Interviewer: The target is a DUF664 domain-containing protein from Nocardia: MPHGARRSIVQIGWVAWSSSTHKCLWSQSVSQHLAGERETLTGVLEFHRETLARKCSGLTADQLRLRAVEPSALSLLGLVRHLTDVELGWFARIMSGADTPFAYWQADTPDGSDVDVDDADVDESLRLWHSACARSREIVAACDSLDTVGVYQRTGNRYSLRWILTHMIQEYARHNGHADLIRERIDGQTGT

The starting design is a 64-residue minibinder: DDDDDDDEEELFQIFIEFMFIHGVNYYNPFEFEQFLGSVDLDEEEKEKLRELYKRFVERRRRRR

How does it sit?

Designer: Mostly on its first helix. Binder F20 and I21 lie against a largely aromatic target surface that includes W90, F102 and W105, with binder E17 and H22 making polar contacts alongside. The binder's next loop and third helix meet the target loop from A107 to P110. All structures and outcomes here are model predictions, not experimental findings.

Interviewer: Take the candidate I14R/F20L. What do those binder residues touch?

Designer: I14 rests on target R154, and F20 on target D85, F102 and W105. The result is a large predicted loss, with no reliable pose. Arginine may repel R154, and leucine may leave the aromatic site underfilled, but the two effects cannot be separated.

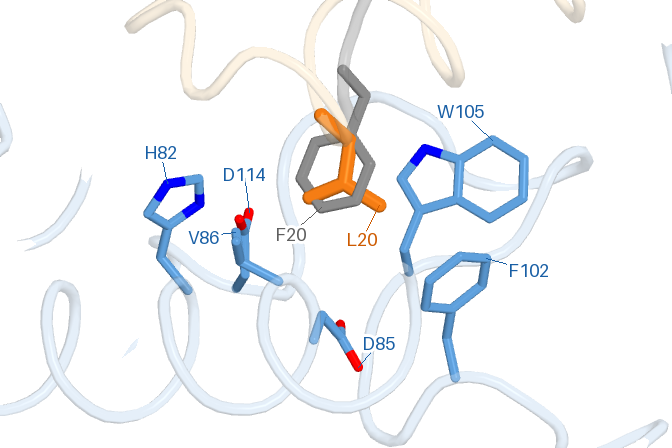
F20L near target H82, F102 and W105, with the old side chain gray, the new one orange and target residues blue. Each close-up shows one of several predicted models, with close polar atoms joined by dashes; the description keeps to bonds found in a majority of the models.

Interviewer: What about I16L/Y26L?

Designer: I16 lies against target W105 and A107, while Y26 hydrogen-bonds to W105 and the A107 backbone. The candidate ranks about level with the parent, the best design so far, which stays. L16 keeps W105 and L26 meets target P110, so new packing may offset the lost hydrogen bonds.

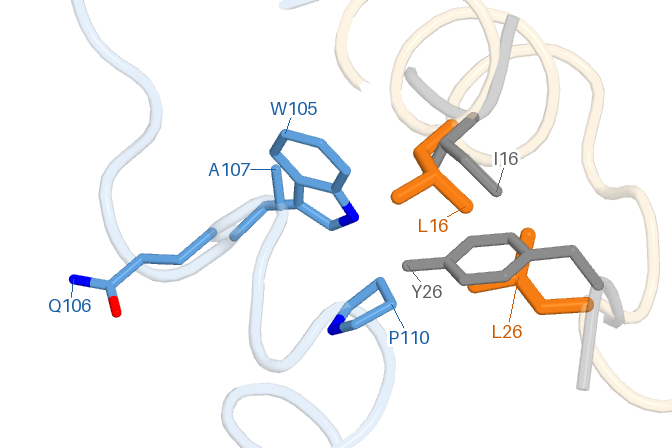
I16L/Y26L beside target W105, A107 and P110.

Interviewer: And Q13D, in the first helix?

Designer: Q13 only grazes target A107 and R154. This is a poorer predicted binder. Aspartate forms salt bridges with target R93 and R154, but the pose changes, perhaps at a cost that outweighs them.

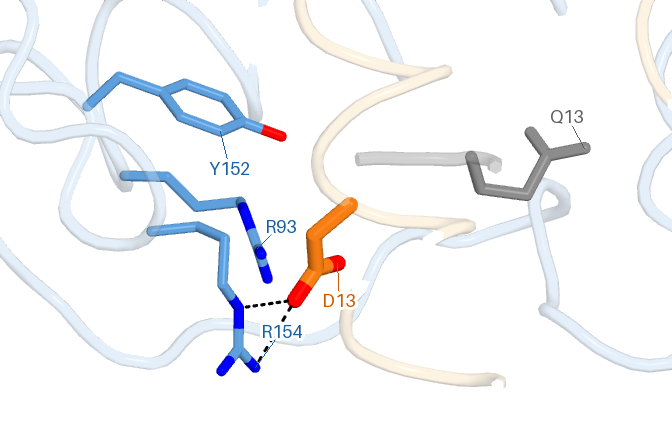
Q13D near target R93, Y152 and R154, with the old binder laid onto the new pose.

Interviewer: What happens with E17K/H22N?

Designer: E17 forms salt bridges with target R93 and R154 and hydrogen-bonds to Y152. H22 touches target W90 and hydrogen-bonds to Y159. The candidate ranks far lower, and its placement is uncertain. Lysine facing two arginines is a plausible cause, though losing the histidine ring may contribute.

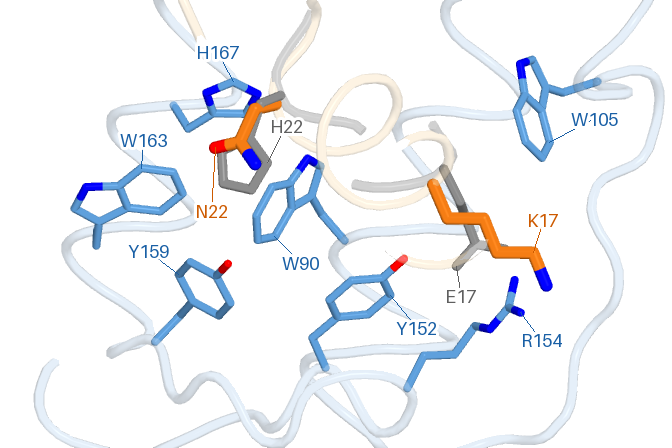
E17K/H22N, laid onto the parent's pose, near target W90, R154 and Y159.

Interviewer: How about H22T/R60Q?

Designer: H22 has those same partners, and R60, in the third helix, leans on target P110. The pair is inferior by the score. Both new side chains only brush the target, and the Y159 hydrogen bond disappears. Threonine is probably too short to stand in for the ring, although it is not tested alone.

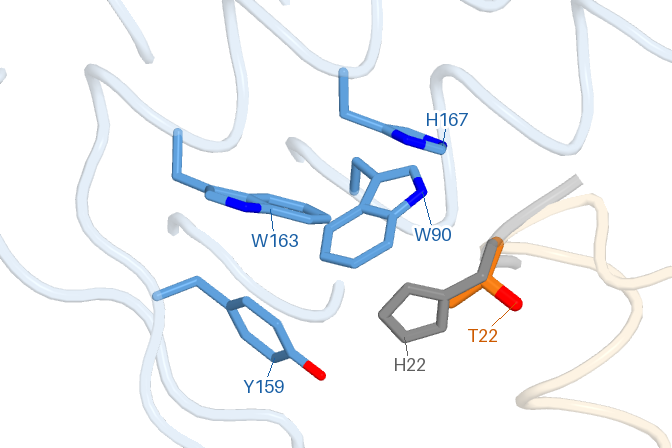
H22T near target W90, Y159 and W163.

Interviewer: What does I16L/I21L do?

Designer: I16 sits on target W105 and A107. I21 nestles against target G89, W90 and F102, its backbone hydrogen-bonding to W90 and H167. This brings a predicted gain and becomes the parent. Both leucines retain those contacts, L21 adds target Y152, and binder F20 now reaches target H82 and V86. Branching farther from the backbone may seat the helix better, though neither replacement earns the credit alone.

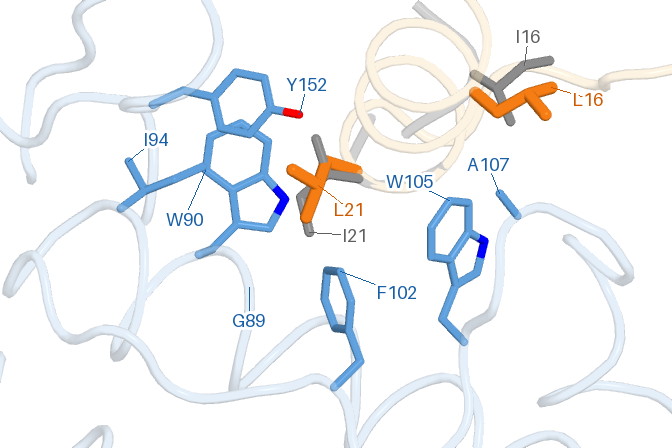
I16L/I21L among target W90, F102, W105 and Y152.

Interviewer: And L16Y/L21W at the same positions?

Designer: L16 covers target W105 and A107, and L21 fits among G89, W90, F102 and Y152. The candidate ranks far below the parent, with no trustworthy pose. One or both rings may be too bulky, particularly where position 21 lies close to the target helix.

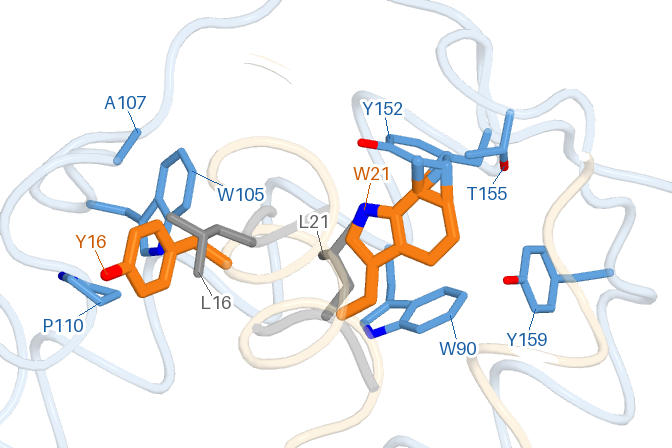
L16Y/L21W near target W90, W105 and Y152.

Interviewer: How does E17Y/F20Y fare?

Designer: E17 pairs with the two target arginines, and F20 contacts target H82, D85, V86, F102 and W105. The prediction is a loss. Y17 hydrogen-bonds to R93 and Y20 to H82, but both salt bridges vanish and position 20 leaves V86 and F102. The new bonds apparently cannot repay the lost charge pairing and packing.

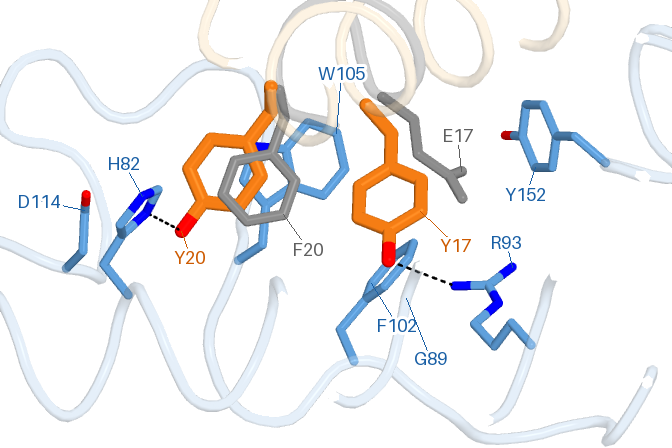
E17Y/F20Y near target H82, R93, F102 and W105.

Interviewer: And E17Y/F20W?

Designer: The same salt bridges and phenylalanine contacts are at stake. This candidate also ranks lower. W20 reaches target P110 but gives up F102, as does binder L21. The shared E17Y could explain both losses, so neither candidate judges the larger ring by itself.

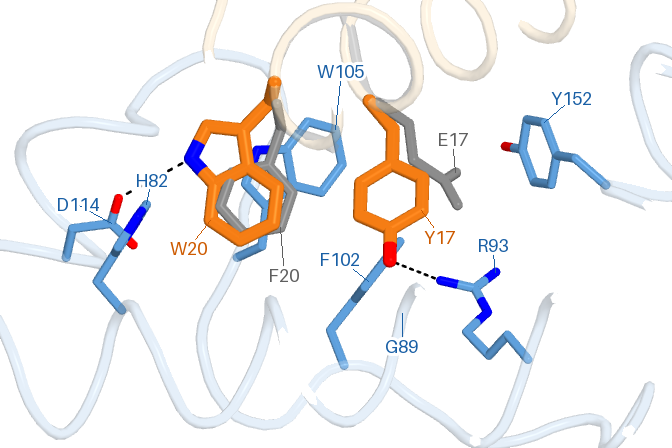
E17Y/F20W near target H82, R93, F102 and W105.

Interviewer: What about D1S, at the binder's N-terminus?

Designer: D1 has no lasting contact with the target. The ranking is essentially unchanged, and the parent stays. Serine makes none either, which likely explains it.

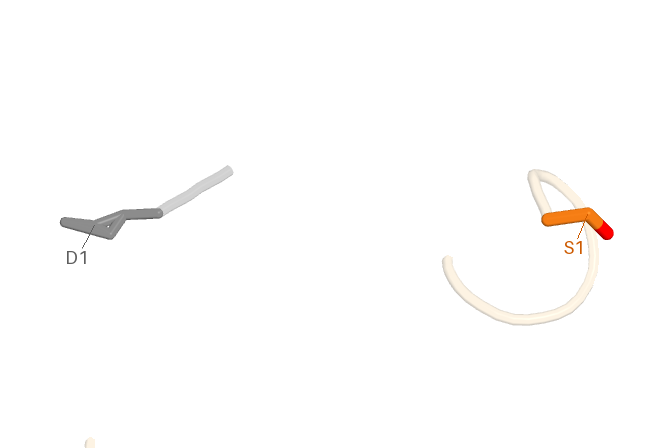
D1S, with the old binder laid onto the new pose and no target residue close enough to draw.

Interviewer: Consider L16V/H22V.

Designer: L16 touches target W105 and A107. H22 now contacts target W90, Y159 and W163, still hydrogen-bonding to Y159. The result is a poorer predicted binder. V16 keeps only W105 and V22 only W90. Valine probably lacks reach, and its β-branching is also less favorable in a helix.

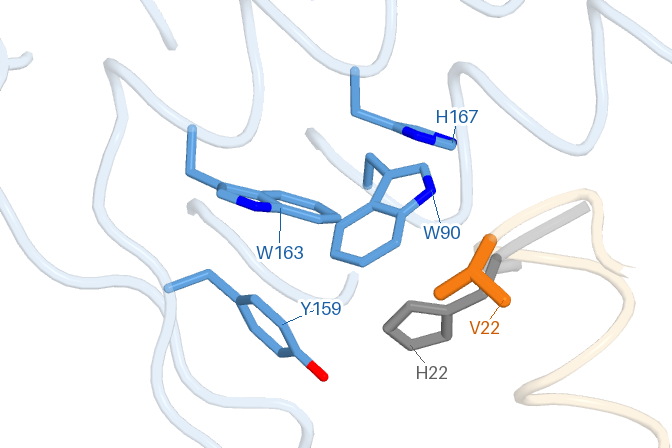
H22V near target W90, Y159 and W163.

Interviewer: What comes of E17R/R60V?

Designer: E17 pairs with target R93 and R154, and in this parent R60 pairs with target D111. The candidate is far inferior by the score, and no dependable pose emerges. As with lysine, a positive charge at 17 probably repels the arginines, though R60V also removes a salt bridge.

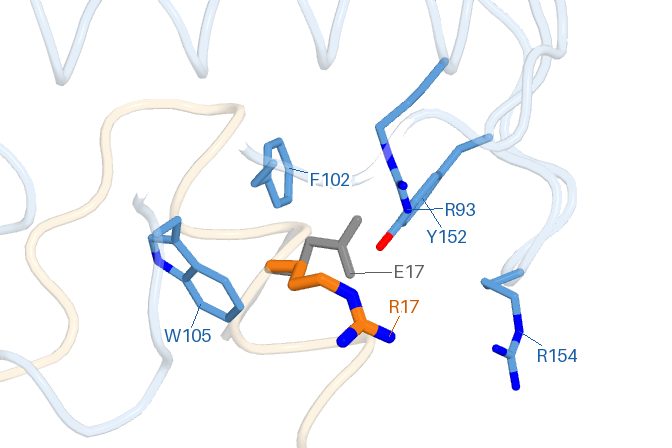
E17R near target R93, Y152 and R154.

Interviewer: And F20I alone?

Designer: F20 spans target H82, D85, V86, F102 and W105. The predicted loss is large. Isoleucine retains only H82 and W105, and binder H22 loses target Y159, despite new binder contacts with target E171 and R174. This single replacement suggests that the site needs phenylalanine's broad, flat ring.

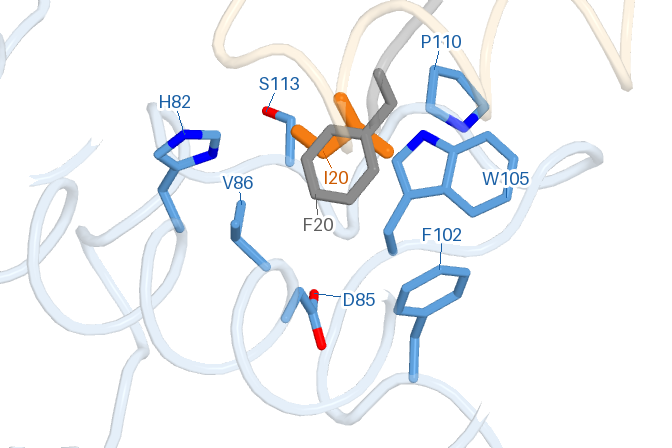
F20I among target H82, V86, F102 and W105.

Interviewer: What about Y26W/Y27K, in the binder's loop?

Designer: Y26 lies on target P110 and D111 and hydrogen-bonds to W105 and the P110 backbone. Y27 hardly reaches P110 and D111. The candidate ranks higher and is the new parent. W26 keeps the packing without those hydrogen bonds, and K27 forms a salt bridge with D111. A wider ring on proline and a complementary charge could both help.

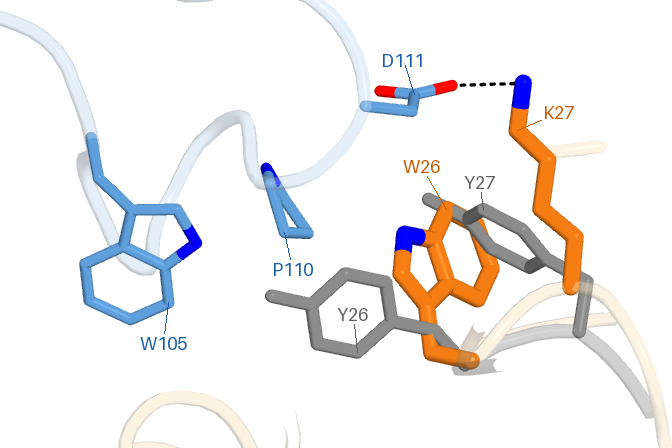
Y26W/Y27K beside target W105, P110 and D111.

Interviewer: How does R60L compare?

Designer: R60 now hydrogen-bonds to the backbone of target D108. The candidate is roughly equal by the score and is not carried forward. Leucine makes no persistent target contact, so that bond seems dispensable.

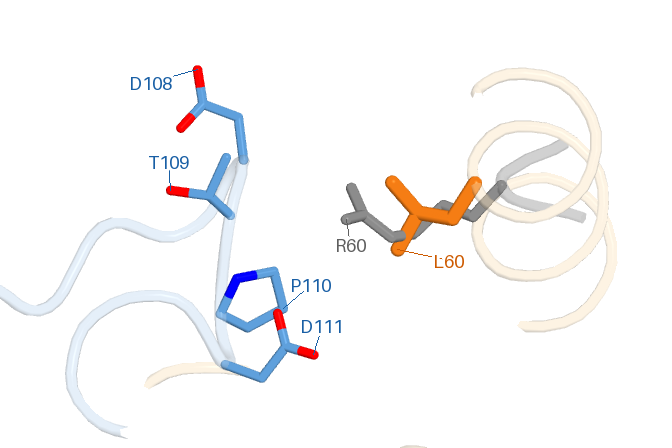
R60L near target D108, P110 and D111.

Interviewer: And F18L?

Designer: F18 rests against target Y152 and N157. The replacement gives a better predicted binder, which becomes the parent. Leucine keeps Y152 and drops N157, so the contacts do not explain the gain. A smaller side chain may simply fit more easily.

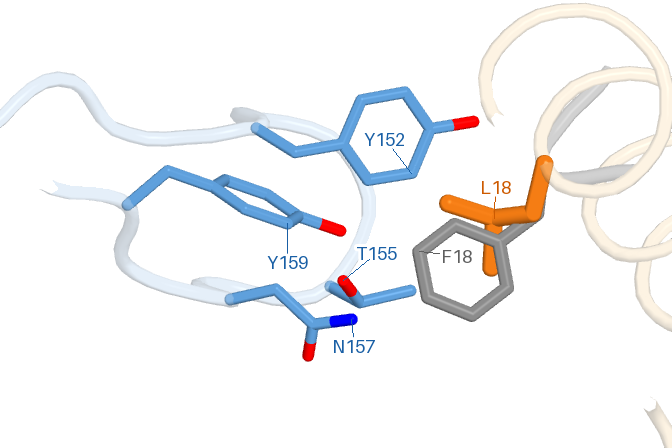
F18L near target Y152, T155 and N157.

Interviewer: What about V39Q/K54R?

Designer: Neither V39, in a loop, nor K54, in the third helix, holds a contact with the target. There is no appreciable predicted change, and the parent stays. Q39 just skims target N157 and R54 has no stable partner, so both probably matter little to the interface.

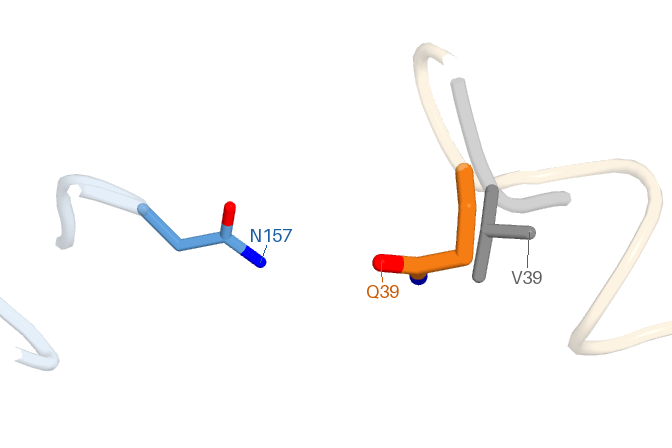
V39Q near target N157.

Interviewer: Which design is best overall?

Designer: The one carrying I16L/F18L/I21L/Y26W/Y27K: DDDDDDDEEELFQIFLELMFLHGVNWKNPFEFEQFLGSVDLDEEEKEKLRELYKRFVERRRRRR

It ranks far above the start, and its predicted interface is confident.

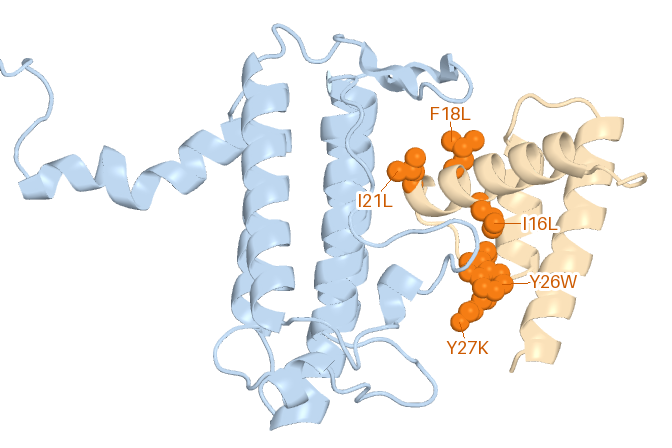
The final complex, with the target pale blue, the binder pale orange and side chains that differ from the start as orange spheres.

Interviewer: So what does this target want from a binder?

Designer: The predictions favor an interface carried by the first helix, with glutamate at 17 facing target R93 and R154, phenylalanine at 20 across H82, F102 and W105, and histidine at 22 against W90 and Y159. They favor leucine at 18 on target Y152, and leucines together at 16 and 21, on W105 and W90 respectively. In the loop, they favor tryptophan at 26 on target P110 combined with lysine at 27 beside D111. Binder positions 1, 39, 54 and 60 look tolerant of the replacements that leave the ranking level.

They disfavor isoleucine at 20 and aspartate at 13, despite the latter's salt bridges. On the less certain evidence of paired replacements, they also argue against a positive or neutral residue at 17, small side chains at 22, and bulky rings at both 16 and 21.